Biochemist: The target is tRNA-specific adenosine deaminase from Veillonellaceae: MNHYDYMSLAMQEAKKALTSREIPIGAIIVLHDSVIAAAHNQCENRSDPTAHAEILAIKKASAILGNWRLTGCSLYVTIEPCPMCAGAAVNAHLSSIIYGAPNPWYGGIDSKFRIVQNPFNHAVSVIRGVCQSECQQLMDEFFDDKRHLSM

The starting minibinder is: NPSERARRLERIMKRMFKFINFEDPEEAKLQLGLLENFAEKAIEKEGMNEKDAKFLRRVLEELLELAKEQ

All structures and outcomes we discuss are computed predictions, plausible but unverified by experiment.

The binder's Leu34 rests against target Val35, and its Ala42 grazes target His32. Is it a worse binder with histidine in place of Leu34 and glycine in place of Ala42?

Structural biologist: No, it is predicted to bind better, and becomes the running best. Binder His34 still meets target Val35, while binder Asn37 and Phe38 gain hydrogen bonds to target Asp33 and Ser34, respectively. The helix may sit more snugly, though neither substitution alone can be credited.

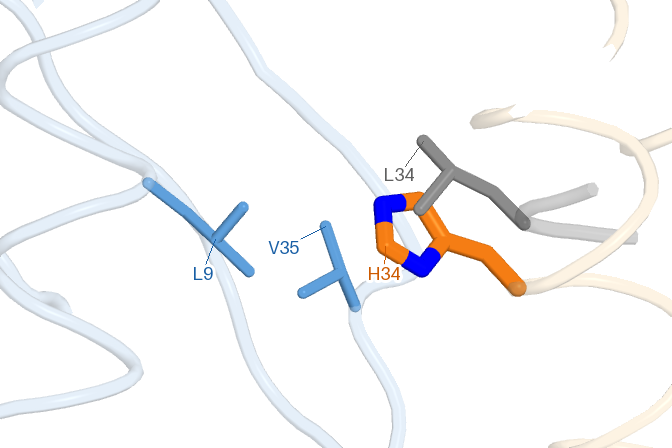
Histidine (orange) in place of binder Leu34 (gray), with target Leu9 and Val35 in blue. The close-ups each come from a single predicted structure, whose polar contacts are dashed; the discussion ignores those that don't recur across predictions.

Biochemist: Binder Phe38 lies against target His32, Ser34 and Ile36, and binder Lys41 against that same histidine. Would you keep or drop a variant with serine in place of Phe38 and asparagine in place of Lys41?

Structural biologist: Drop it; predicted binding suffers badly. No reliable complex emerges, perhaps because serine cannot cover the surface the ring did.

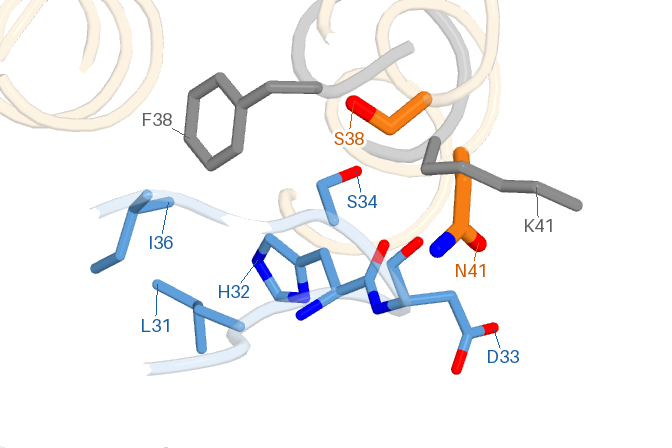
Serine and asparagine in place of binder Phe38 and Lys41, overlaid on the earlier pose beside target His32, Ser34 and Ile36.

Biochemist: Binder Arg15 hydrogen-bonds to the backbone of target Ile64, and binder Asn37 to target Asp33 and Ser34. Should lysine in place of Arg15 and isoleucine in place of Asn37 weaken binding?

Structural biologist: Yes, it is expected to be far weaker, with no dependable placement. Isoleucine's side chain cannot hydrogen-bond and lysine is shorter than arginine, so either could be responsible.

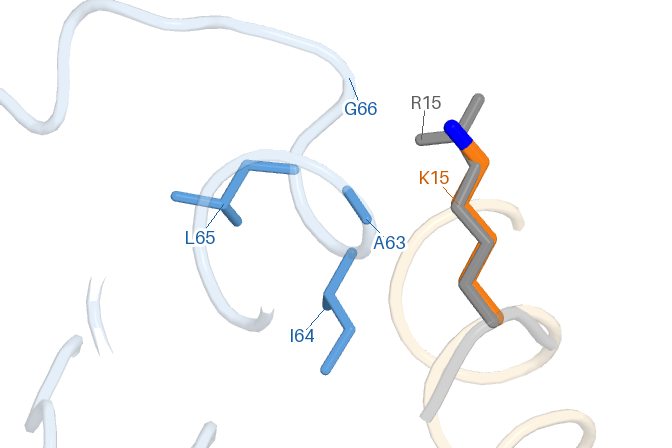
Lysine in place of binder Arg15, near target Ile64 and Leu65.

Biochemist: Binder Phe19 touches target Lys60, Ala63 and Ile64, while binder Ala39 has no lasting contact. Can I order alanine in place of Phe19 and valine in place of Ala39 without losing binding?

Structural biologist: No, predicted binding drops sharply, and the arrangement becomes uncertain. The lost ring need not be the cause, since branched valine could disturb the binder's second helix.

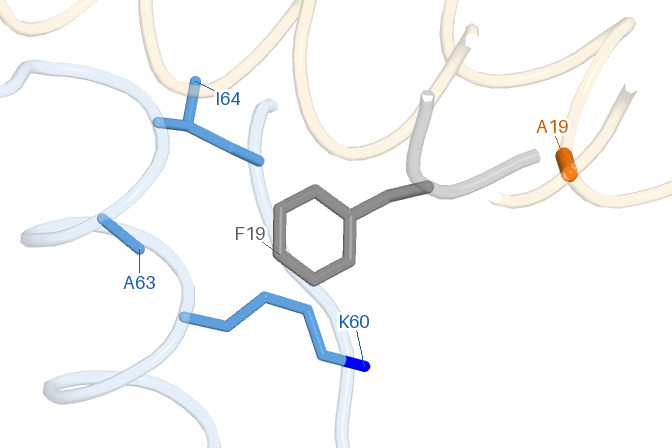
Alanine in place of binder Phe19, overlaid on the earlier pose beside target Lys60, Ala63 and Ile64.

Biochemist: True or false: aspartate in place of Phe19, on that same patch, and glutamine in place of Lys41, beside target His32, would favor binding.

Structural biologist: False; the prediction strongly disfavors them. There is no trustworthy complex to inspect, but a carboxylate may be poorly suited to the surface around target Ile64.

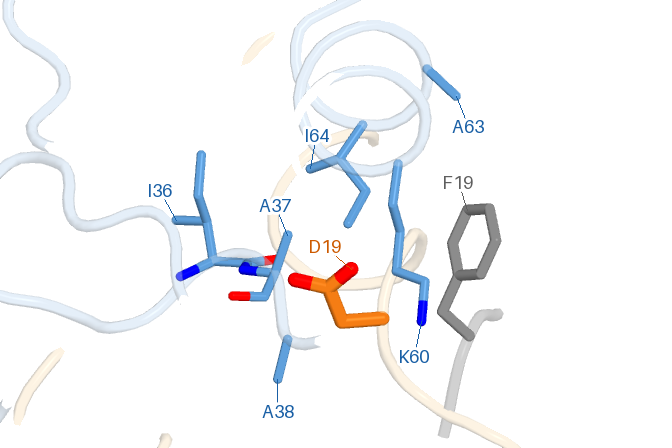
Aspartate in place of binder Phe19, near target Lys60, Ala63 and Ile64.

Biochemist: Binder Lys45 forms a salt bridge with target Asp33, whereas binder Arg8 has no stable partner. Is binding impaired by valine in place of Arg8, glutamate in place of Phe19 and arginine in place of Lys45?

Structural biologist: Yes, modelled binding is impaired. Arginine preserves the bridge, while glutamate only brushes target Ile64. An acid there may again be unfavorable, but its effect is not isolated.

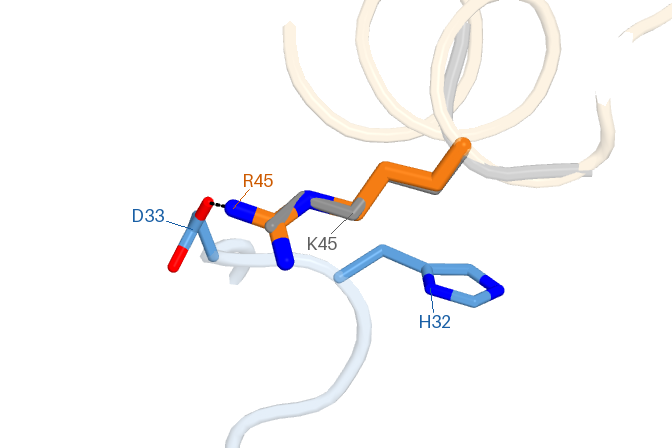
Arginine in place of binder Lys45, beside target His32 and Asp33.

Biochemist: Leu66 and Glu69, in the binder's third helix, make no persistent target contact. Is binding worse with serine in place of Phe19, glutamate in place of Leu66 and lysine in place of Glu69?

Structural biologist: No, it is predicted to improve, and all three join the running best. Serine hardly reaches target Ile64, so the ring appears dispensable here. The contacts do not explain the gain.

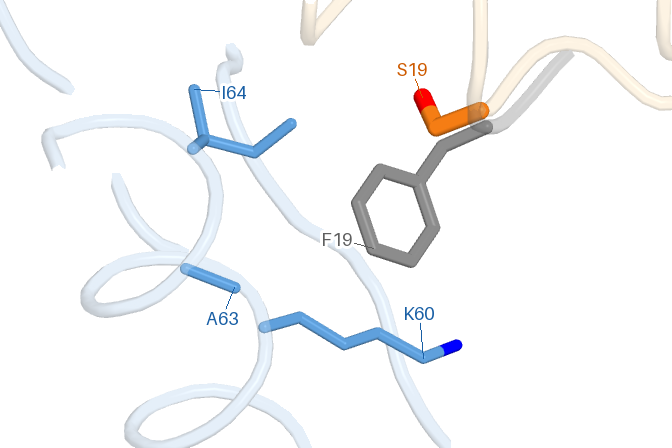
Serine in place of binder Phe19, near target Lys60, Ala63 and Ile64.

Biochemist: Binder Ser19 skims target Ile64, binder His34 meets target Val35, and binder Glu61 lacks a steady contact. Keep or drop arginine in place of Ser19, tyrosine in place of His34 and lysine in place of Glu61?

Structural biologist: Drop them; computed binding suffers. Arginine leans on target Ile64 and tyrosine reaches target Leu9, but binder Phe38 loses target Leu31. The added bulk may shift the helix.

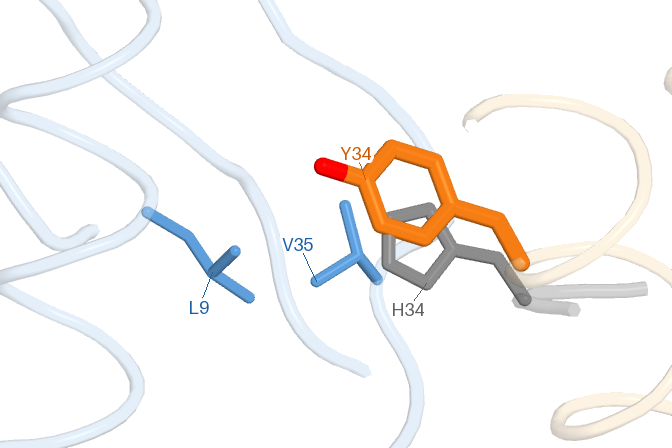
Tyrosine in place of binder His34, with target Leu9 and Val35.

Biochemist: Binder Glu27 pairs with target Lys16, although target Glu13 is close. Should tryptophan in place of both Ser19 and Glu27 bind worse than the running best?

Structural biologist: Yes, far worse by prediction. The rings contact target Ile64 and Lys16, respectively, but the salt bridge disappears. Extra packing may not repay that loss.

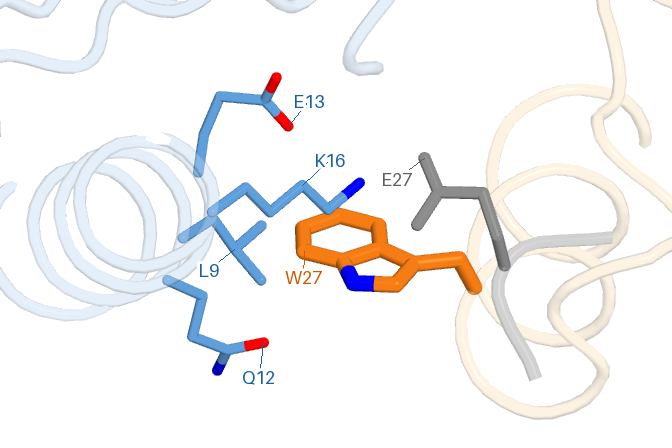
Tryptophan in place of binder Glu27, near target Glu13 and Lys16.

Biochemist: Binder Phe38 now covers target Leu31, His32, Ser34 and Ile36, and binder Lys41 still touches the histidine. Can I safely order tyrosine in place of Phe38 and asparagine in place of Lys41?

Structural biologist: No, binding is expected to drop. Tyrosine retains the ring's contacts and asparagine adds hydrogen bonds, but binder Glu46 stops packing against target His32. Burying polar groups may cost more than those bonds return.

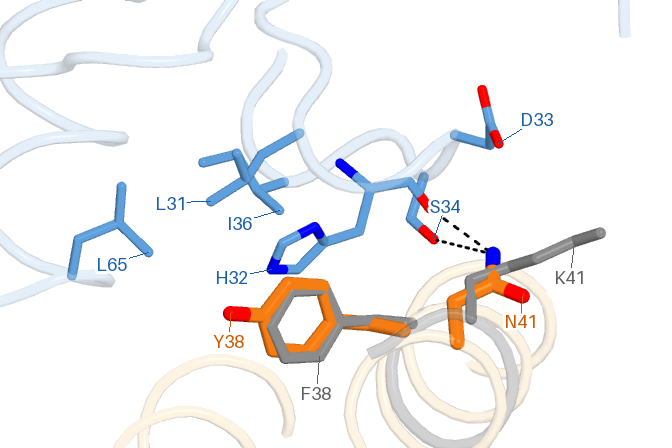
Tyrosine and asparagine in place of binder Phe38 and Lys41, with target Leu31, His32, Ser34 and Ile36.

Biochemist: Beyond that ring, binder Lys45 pairs with target Asp33, and binder Glu46 hydrogen-bonds to target His32. True or false: methionine in place of both Phe38 and Lys45, with asparagine in place of Glu46, would favor binding.

Structural biologist: False; predicted binding is much weaker. Binder Met38 misses target His32 and Ile36, the salt bridge goes, and binder Asn46 loses steady contact. These losses probably add up.

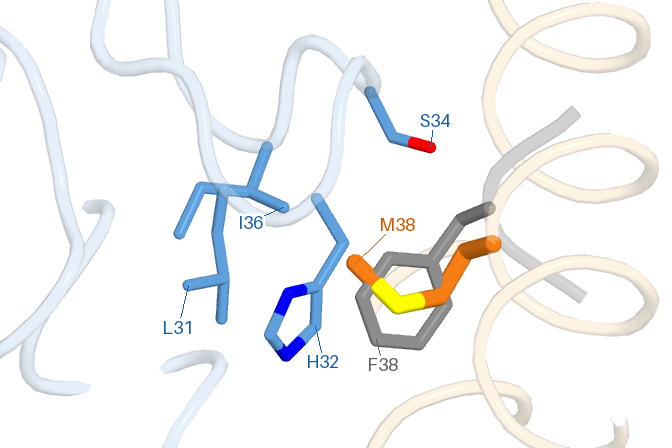
Methionine in place of binder Phe38, with target Leu31, His32, Ser34 and Ile36.

Biochemist: Is binding impaired by glutamine in place of His34, on target Val35, and glutamate in place of Lys45, the partner of target Asp33?

Structural biologist: No, it is predicted to be preserved, and the running best stands. Glutamine hydrogen-bonds to the backbone of target Val35. Glutamate faces a like charge but bonds to target His32, while binder Lys41 takes over the bridge, possibly compensating.

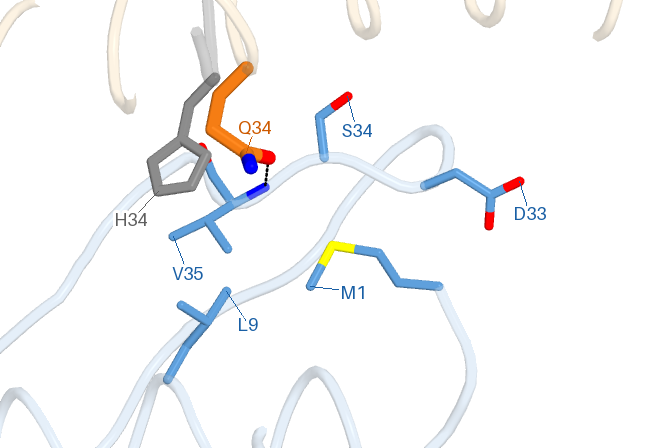
Glutamine in place of binder His34, beside target Ser34 and Val35.

Biochemist: Binder Arg15, His34 and Glu46 engage target Ile64, Val35 and His32, respectively. Is binding worse with leucine in place of all three?

Structural biologist: Yes, far worse as modelled, with no convincing placement. The starting binder already has Leu34, so suspicion falls on the hydrogen bonds removed at the other two positions.

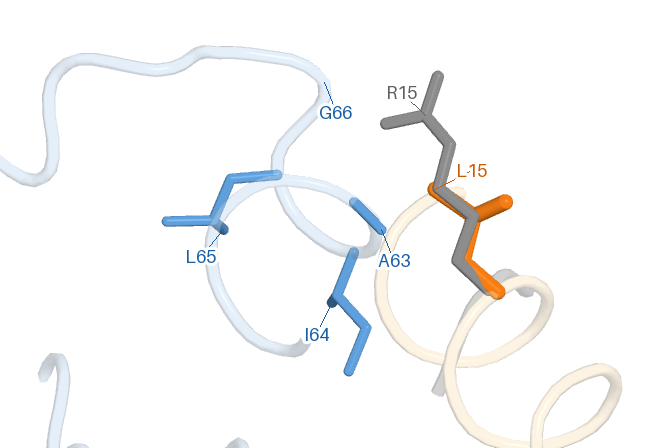
Leucine in place of binder Arg15, near target Ile64 and Leu65.

Biochemist: Binder Gly42 grazes target His32, while binder loop residues Ile20 and Asn49 have no regular target contact. Keep or drop valine in place of Ile20, with serine in place of both Gly42 and Asn49?

Structural biologist: Either way; predicted binding hardly shifts, so the running best stays. Binder Ser42 gains a hydrogen bond to target His32 as binder Glu46 loses its own, apparently an even trade.

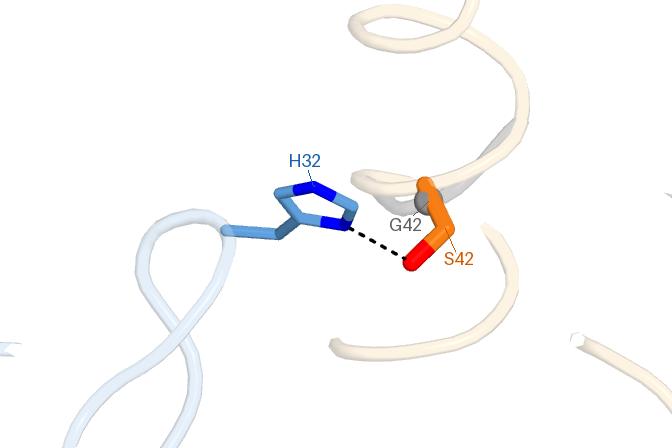
Serine in place of binder Gly42, beside target His32.

Biochemist: Binder Ile12 rests on target Leu65, next to where binder Arg15 holds target Ile64. Should tyrosine in place of Ile12, with threonine in place of both Arg15 and Gly42, bind worse?

Structural biologist: Yes, it is expected to bind far worse, and its position is unresolved. Tyrosine may crowd the site, and threonine probably cannot match arginine's reach.

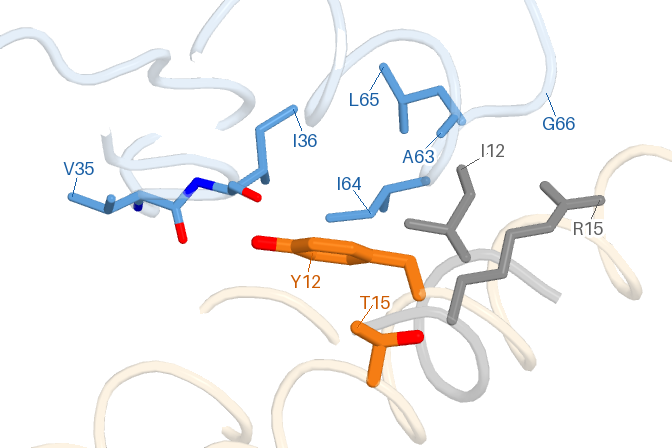
Tyrosine and threonine in place of binder Ile12 and Arg15, near target Ile64 and Leu65.

Biochemist: Binder His34 sits on target Val35, and binder Asn37 bonds to target Ser34 and the Asp33 backbone. Can I order methionine in place of His34 and serine in place of Asn37 without worry?

Structural biologist: No, computed binding falls steeply. Methionine keeps the valine contact, but serine bonds only to target Ser34, and binder Phe38 loses target Leu31. Serine may be too short to secure the target's loop.

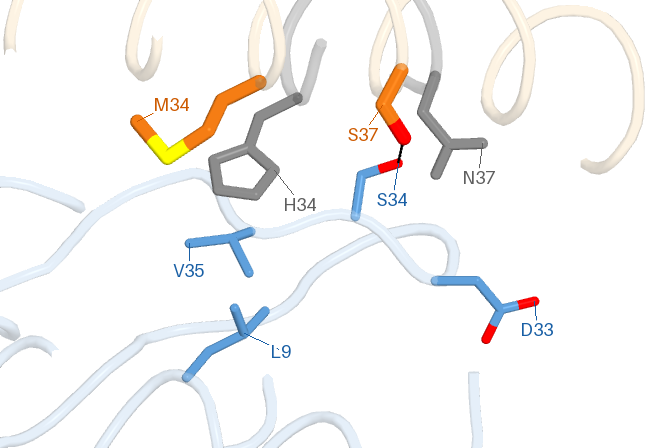
Methionine and serine in place of binder His34 and Asn37, with target Asp33, Ser34 and Val35.

Biochemist: Binder Glu27 and Lys45 form salt bridges with target Lys16 and Asp33, while binder Pro2 has no consistent contact. True or false: isoleucine in place of Pro2, aspartate in place of Glu27 and glutamate in place of Lys45 would favor binding.

Structural biologist: False; they are predicted to disfavor it. Aspartate keeps its bridge and glutamate bonds to target His32, but binder Phe38 slips off target Leu31. This time nothing replaces the bridge to target Asp33, which may matter.

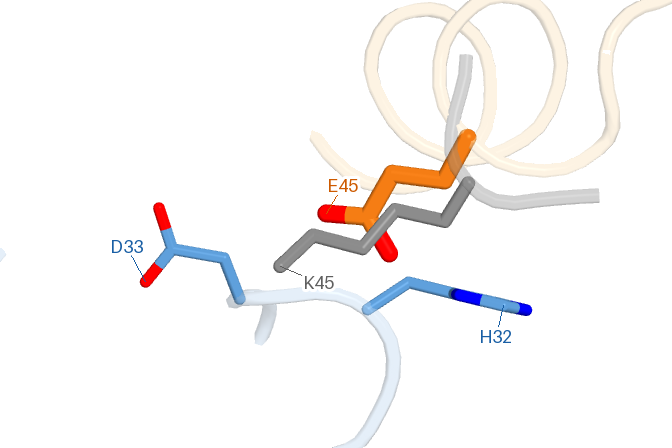
Glutamate in place of binder Lys45, beside target His32 and Asp33.

Biochemist: Which design comes out best overall?

Structural biologist: The binder carrying Ser19, His34, Gly42, Glu66 and Lys69, predicted to bind far better than the start: NPSERARRLERIMKRMFKSINFEDPEEAKLQLGHLENFAEKGIEKEGMNEKDAKFLRRVLEELLEEAKKQ

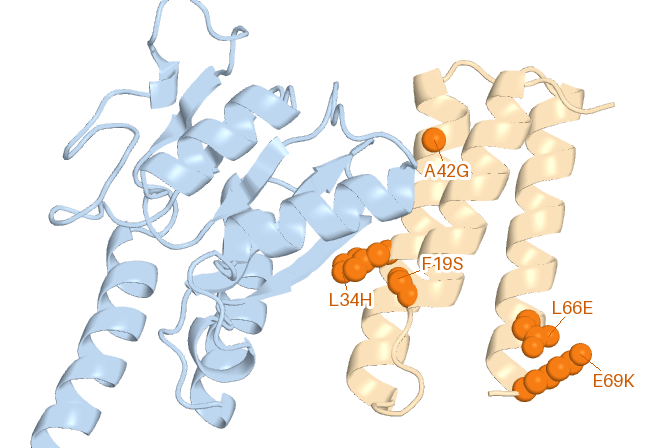
The final complex, with the target pale blue, the binder pale orange and the substituted side chains as orange spheres.

Biochemist: What does this target want from a binder?

Structural biologist: On the binder's second helix, the predictions favor phenylalanine at 38, covering target Leu31, His32, Ser34 and Ile36, and asparagine at 37, hydrogen-bonding to target Asp33 and Ser34. Histidine, or perhaps glutamine, suits binder position 34, and a small residue suits 42. Binder Lys41, Lys45 and Glu46 supply long, charged side chains around target His32, with a lysine pairing with target Asp33, while binder Glu27 pairs with target Lys16.

On the first helix, they favor hydrophobic binder Ile12 and Met16 against target Leu65, Ile64 and Ile36, with binder Arg15 reaching the target's backbone. Serine serves at binder position 19, where variants with charged residues or tryptophan fare worse. These substitutions come in groups, so individual roles remain inferences, but the predictions discourage shrinking binder Phe38 or trading its polar neighbors and other hydrogen-bonding anchors for hydrophobic bulk.